Designing a minibinder against a Bacteroidota phage tail protein

The target is a phage tail protein from Bacteroidota, possibly a single domain of it.

Target sequence: MDPFLGQIVLFGGNFAPRGWALCEGQLLPISQYSALFSILGTIYGGDGRTTFALPDLRGRAAISSGRGPGLSDRRLGSRSGQETHTLTIPEMPSHNHSAQGTVKVSSADSTKTAATADSSIATPGAQVGRGFTATMGFNDATPDISLNAPSNSVTVNNNGGNLAHNNMQPYLTTNYIIALQGVFPSRN

Starting binder sequence: GDEEIMAEYREEWEENADDPSGRASAFAGYANAARSADADSIGDLPSAFASSVTDEELDAMVDAVAEEEGLTNRESLREFWEDELDVMS

Folding the sequences together gives this model.
Amino acid sequence: MDPFLGQIVLFGGNFAPRGWALCEGQLLPISQYSALFSILGTIYGGDGRTTFALPDLRGRAAISSGRGPGLSDRRLGSRSGQETHTLTIPEMPSHNHSAQGTVKVSSADSTKTAATADSSIATPGAQVGRGFTATMGFNDATPDISLNAPSNSVTVNNNGGNLAHNNMQPYLTTNYIIALQGVFPSRN
Amino acid sequence: GDEEIMAEYREEWEENADDPSGRASAFAGYANAARSADADSIGDLPSAFASSVTDEELDAMVDAVAEEEGLTNRESLREFWEDELDVMS
Repeated sequence: MDPFLGQIVLFGGNFAPRGWALCEGQLLPISQYSALFSILGTIYGGDGRTTFALPDLRGRAAISSGRGPGLSDRRLGSRSGQETHTLTIPEMPSHNHSAQGTVKVSSADSTKTAATADSSIATPGAQVGRGFTATMGFNDATPDISLNAPSNSVTVNNNGGNLAHNNMQPYLTTNYIIALQGVFPSRN
Repeated sequence: GDEEIMAEYREEWEENADDPSGRASAFAGYANAARSADADSIGDLPSAFASSVTDEELDAMVDAVAEEEGLTNRESLREFWEDELDVMS
């Protein structure tokens, strides 16, 4: 049985049979393929003056055109999708990170009267002779007054590498071929 | 633009009066451009062209294309091109 002109089928060979072409987006002259052009137009490309294009299905999954229930409309000949994807911030679920600041003091006796870089707050008191006399400087009440804002610095570092990930489903390639000759299809 | 493509194919149509294959490609190109064009910009041009195409010319084009392009059902092509003429009218 002759194929319908413009019929696309899967073919396991690495060549196009006589009267067929691989679907590789190649341009064909309208002067030699006027009947096929009447069916395809420039849906898949070409200038519409001297050339039109066949579909290019290399590396692409074929789907039906139109709008299925609950789906977006897909025009015949349209292409979409990407082989890889890098997530952007708006694509991530809304989330946060816990950060804890802990203020520690030293339980050891104080040894300095003025703060210097990297000094610890320590047990208050004074050196009296060779001994240390502690002074009251702590209680068990709930804190209720904030220190000056610069007194506490918390840095939350970036996480993640912004790398692209594979976006291709598992696949096995065969070839799509399109009939260049055959029965001209009826519209009914 | 589509108007320029239509004009080029209209000229090709006239130039190929004795060549049904050349007329077929001109016809297909014209019809495709007319479908794409803004109706306000092309006016009555498609209707005028469609009314100038005779049944004899259509038959000759179908026969030439069927032979040269390897078609085994000529009637469907003729009906398809008749529908194109109706749309342009």

All structures and outcomes here are computed predictions, not measurements.

1. Does the binder mutation Leu71Tyr favour or disfavour binding? Result: It is predicted to disfavour binding, so the starting design remains the reference, meaning the best design so far. Leu71 sits in a loop and nestles against the target's Leu5, Ala35 and Phe184. With tyrosine, the binder cannot be placed reliably, perhaps because the large, polar-tipped ring fits this hydrophobic patch poorly.

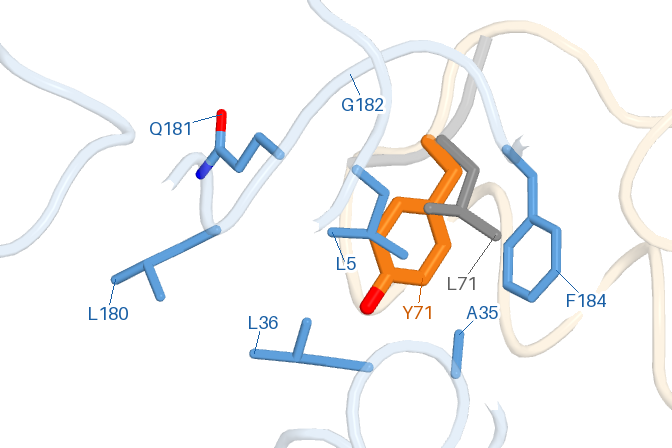
Leu71Tyr, with the old side chain in gray, the new one in orange and target residues, including Leu5, Ala35 and Phe184, in blue. Dashes in these pictures mark polar contacts in a single prediction; only those that persist from model to model count as bonds in the text.

2. Is complex formation favoured or disfavoured by Phe80Asn? Result: Disfavoured, in the prediction, and the reference stands. Phe80, in helix 5, lies against the target's Ser38, Phe184 and Arg187. Asparagine still touches Phe184 and hydrogen-bonds to Arg187, but no longer reaches Ser38, and binder Asp83 loses its salt bridge to Arg187. The new bond probably cannot replace the ring's broad surface.

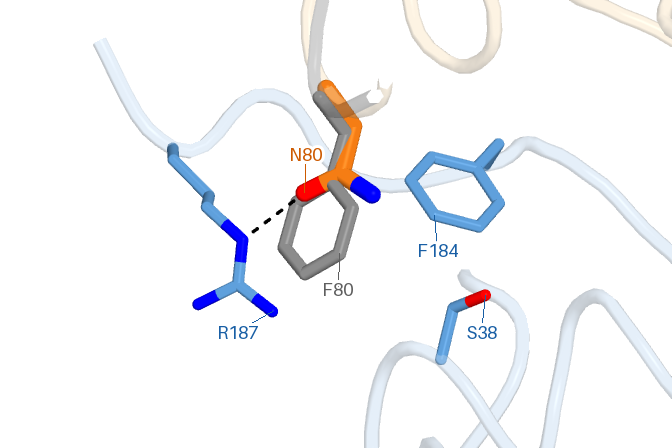
Phe80Asn beside target Ser38, Phe184 and Arg187.

3. What do Glu8Met and Glu69Asn together do to the interaction? Result: They are predicted to loosen it, and neither is kept. In helix 1, methionine touches target Arg49 but gives up Glu8's salt bridge. In helix 4, Glu69 rests along target Gln32, Tyr33 and Ser34, hydrogen-bonding to the Ser34 side chain and the backbone of Ser34 and Ala35. The shorter asparagine only grazes Gln32 and Ala35. Either loss could matter.

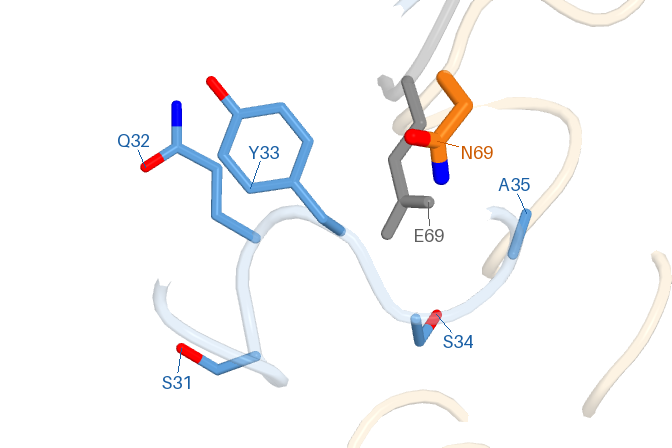
Glu69Asn beside the target stretch from Ser31 to Ala35.

4. Is Ile5Asp with Glu69Leu expected to enhance or reduce affinity? Result: It is expected to reduce affinity sharply, so the reference stays. Ile5, in helix 1, leans on target Arg49, while Glu69 bonds to target Ser34 and Ala35. The variant has no dependable bound structure. Leucine's side chain cannot form those hydrogen bonds, a plausible cause, though Ile5Asp may contribute.

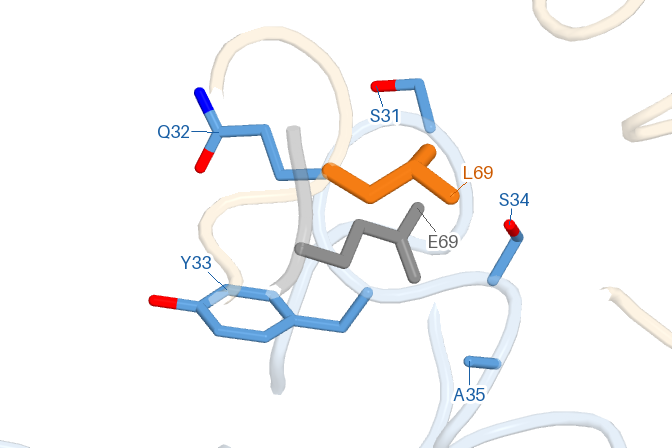
Glu69Leu with target Ser31, Gln32, Tyr33, Ser34 and Ala35.

5. Would Glu69Leu with Phe80Arg strengthen the binder's grip? Result: No, the predicted grip is far weaker, and both are dropped. The binder's position becomes uncertain. Leucine again removes the polar group at 69, while arginine replaces an aromatic ring with a positive charge near target Arg187. Both look unfavourable, but their effects cannot be separated.

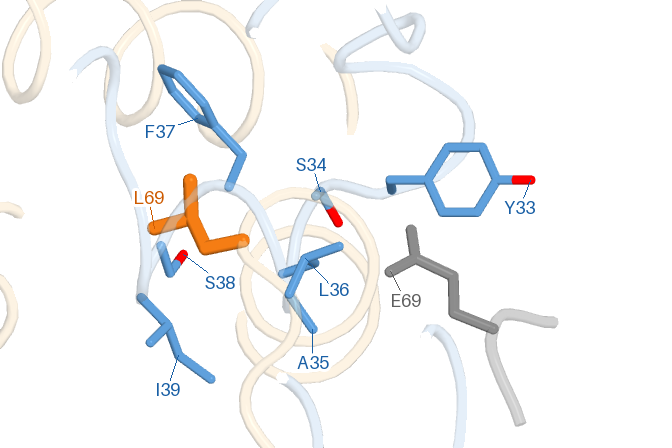
Glu69Leu overlaid on the earlier design's pose, with target residues Tyr33 to Ile39.

6. Is the variant with Glu8Lys and Val65Leu a stronger or weaker binder than the reference? Result: A weaker one, as modelled, and it is set aside. Lysine hydrogen-bonds to the backbone of target Arg49, but trades a salt bridge for neighbouring like charges. Leu65, in helix 4, meets target Ala35 more fully than valine does, while binder Leu71 loses contact with target Phe184. Charge reversal or a disturbed loop could be responsible.

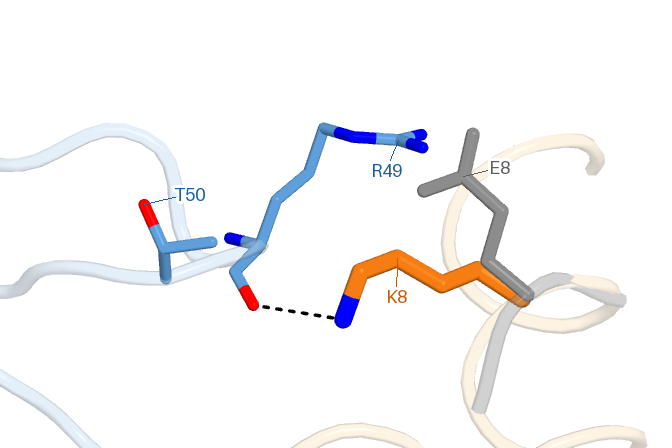
Glu8Lys near target Arg49 and Thr50.

7. Do Arg35Ile and Glu69Gln favour or disfavour binding? Result: Together they are predicted to favour it, and both enter the reference. Glutamine has glutamate's reach, keeps the hydrogen bonds to target Ser34 and Ala35, and also bonds to the backbone of target Gln32. In helix 2, binder Arg35 only brushes target Ser38, and isoleucine makes no lasting contact. The gain comes even though binder Asp83 and Glu84 lose their salt bridges to target Arg187, and this variant cannot assign it to either mutation.

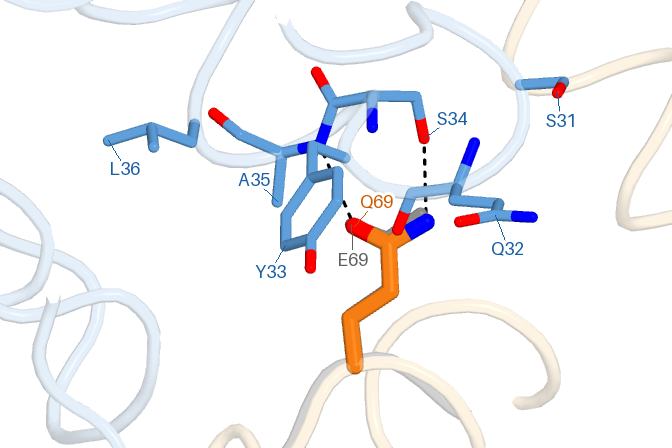
Glu69Gln alongside target residues Ser31 to Leu36.

8. Is complex formation favoured or disfavoured by Tyr9His with Leu71Val? Result: Strongly disfavoured, by prediction, leaving the reference unchanged. Tyr9, in helix 1, touches target Gly48 and Arg49 and hydrogen-bonds to their backbone, while Leu71 occupies the hydrophobic patch. No trustworthy complex emerges. Both replacements are smaller, so either might fall short of its partners.

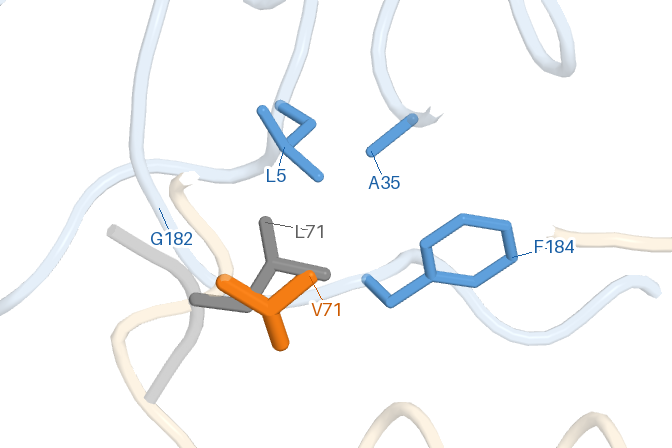
Leu71Val among target Leu5, Ala35, Gly182 and Phe184.

9. What do Ser25Thr and Leu71Glu do to the interaction? Result: They loosen the computed interaction greatly and are discarded. Ser25, in helix 2, sits against target Ile30 and Ser31, where threonine's extra methyl group might crowd. Glutamate at 71 would bring a charge into the hydrophobic patch, which is usually costly. Without a reliable bound structure, both explanations are tentative.

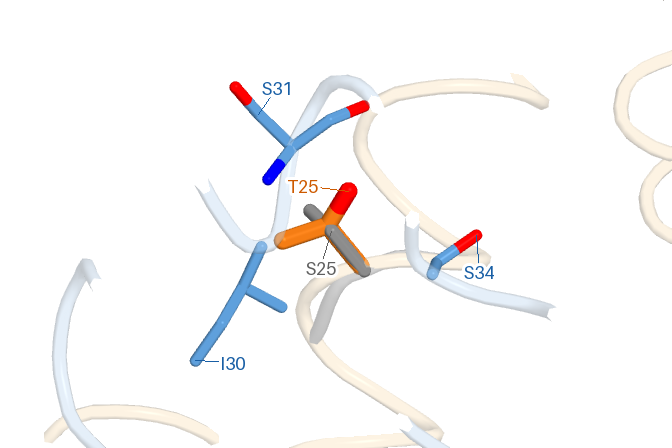
Ser25Thr laid onto the earlier design's pose, near target Ile30, Ser31 and Ser34.

10. Is Leu71Ile with Ser76Asn expected to enhance or reduce affinity? Result: It is expected to enhance affinity, and this variant becomes the reference. Isoleucine keeps leucine's contacts with target Leu5, Ala35 and Phe184, offering the same bulk with different branching. In helix 5, Asn76 retains serine's hydrogen bond to the backbone of target Phe184 but loses the bond to target Ser186. The contacts alone do not explain the gain.

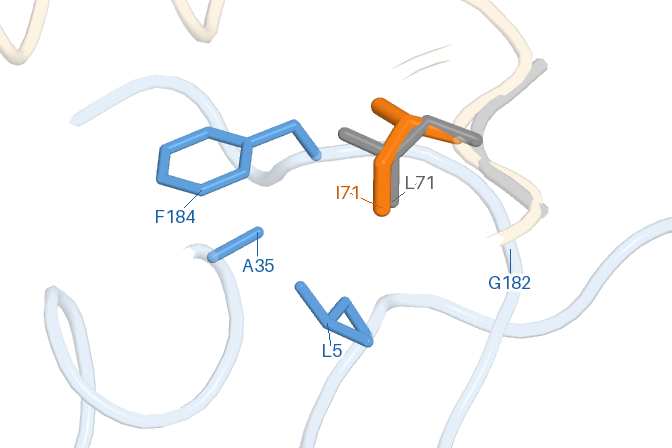
Leu71Ile among target Leu5, Ala35, Gly182 and Phe184.

11. Would the reversal Asn76Ser strengthen the grip? Result: No, predicted binding stays roughly where it is, and the reference keeps Asn76. Serine regains the hydrogen bond to target Ser186 and gives up the bond to the Phe184 backbone, apparently an even trade. This points to Leu71Ile as the main source of the previous gain.

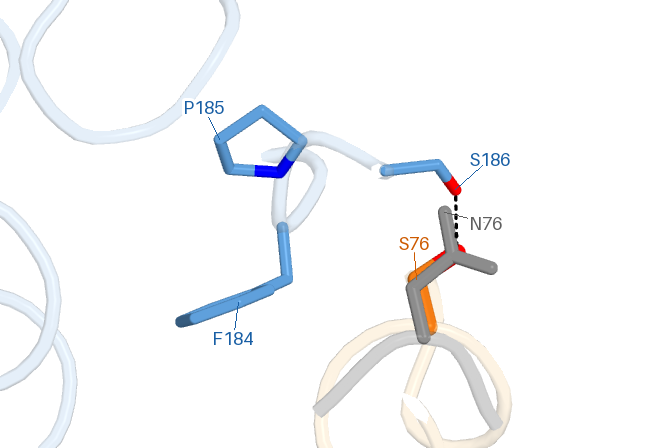
Asn76Ser next to target Phe184, Pro185 and Ser186.

12. Is the Glu4Asn variant a stronger or weaker binder than the reference? Result: A far weaker one, as predicted, so Glu4 stays. In the reference, this helix 1 residue forms a salt bridge with target Arg49. With the shorter, neutral asparagine, no convincing binding arrangement is found, suggesting that negative charge near Arg49 helps position the binder.

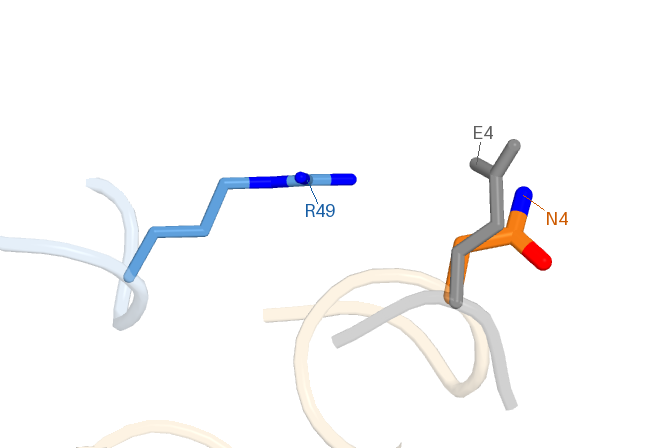
Glu4Asn superimposed on the earlier design's pose, with target Arg49.

13. Does Tyr9His alone favour or disfavour binding? Result: It is predicted to favour binding and joins the reference. Histidine keeps the hydrogen bond to the backbone of target Gly48 and still rests on Arg49, though it no longer bonds to that residue's backbone. These contacts offer no clear reason for the improvement. The outcome casts suspicion on Leu71Val in variant 8, although the surrounding sequence differs.

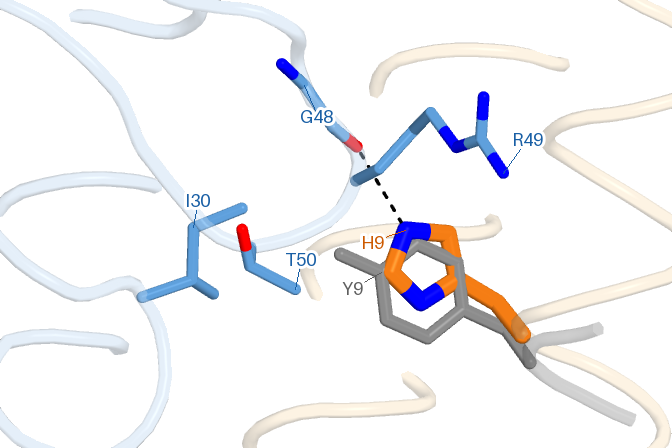
Tyr9His with target Ile30, Gly48, Arg49 and Thr50.

14. Is complex formation favoured or disfavoured by the reversal Gln69Glu? Result: Neither; predicted formation is about the same, and Gln69 stays. Glutamate loses the hydrogen bond to the backbone of target Gln32 but preserves those to Ser34 and Ala35. The Gln32 bond therefore seems dispensable, hinting that Arg35Ile contributes in variant 7, though it is never tested alone.

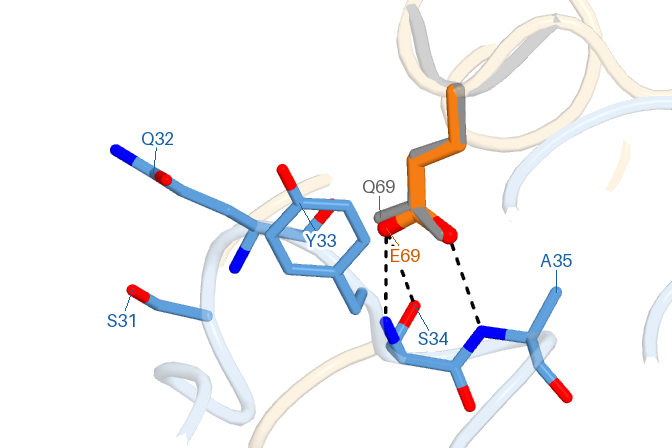
Gln69Glu beside target residues Ser31 to Ala35.

15. What do Glu8Asn and Ser25Thr do to the interaction? Result: They are predicted to loosen it severely, and neither is kept. In the reference, Glu8 forms a salt bridge with target Arg49, and Ser25 touches target Ser31. The variant cannot be positioned with confidence. Lost charge, crowding by threonine or both could explain this.

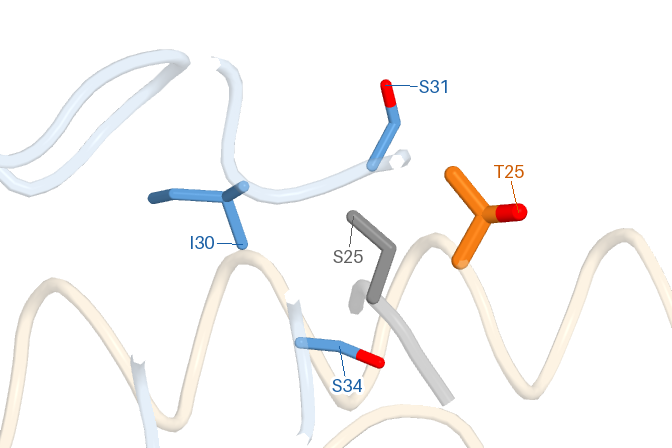
Ser25Thr overlaid on the earlier design's pose, with target Ile30, Ser31 and Ser34.

The best design overall is variant 13, which carries Tyr9His, Arg35Ile, Glu69Gln, Leu71Ile and Ser76Asn. It is predicted to bind far better than the starting design, and its interface is modelled with confidence.

Final binder sequence: GDEEIMAEHREEWEENADDPSGRASAFAGYANAAISADADSIGDLPSAFASSVTDEELDAMVDAVAEEQGITNRENLREFWEDELDVMS

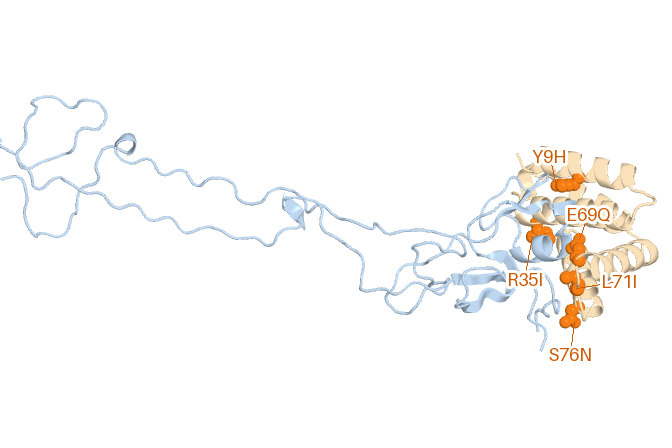
The whole final complex, with the target in pale blue, the binder in pale orange and side chains that differ from the start as orange spheres.

What does this target want from a binder? At the patch formed by its Leu5, Ala35 and Phe184, the predictions favour a medium-sized aliphatic side chain at binder position 71, with isoleucine apparently ahead of leucine. Tyrosine is disfavoured there, as are the paired mutations containing valine or glutamate. Nearby, they favour keeping binder Phe80 against target Ser38, Phe184 and Arg187, while position 76 accepts serine or asparagine. Binder Gly70 and Thr72 add backbone hydrogen bonds to target Gly182, though neither position is varied.

At target Ser34 and Ala35, the predictions favour a long hydrogen-bonding side chain at binder position 69, where glutamine and glutamate serve about equally. Around target Arg49, they favour keeping binder Glu4 and Glu8, although the Glu4 salt bridge is not among the final design's contacts, and they prefer histidine to tyrosine at position 9.

Every variant that removes the charge at binder position 8, puts asparagine or leucine at 69, or puts threonine at 25 is predicted to bind less well. These changes are tested only in pairs, so their individual costs are uncertain, but the predictions favour avoiding them.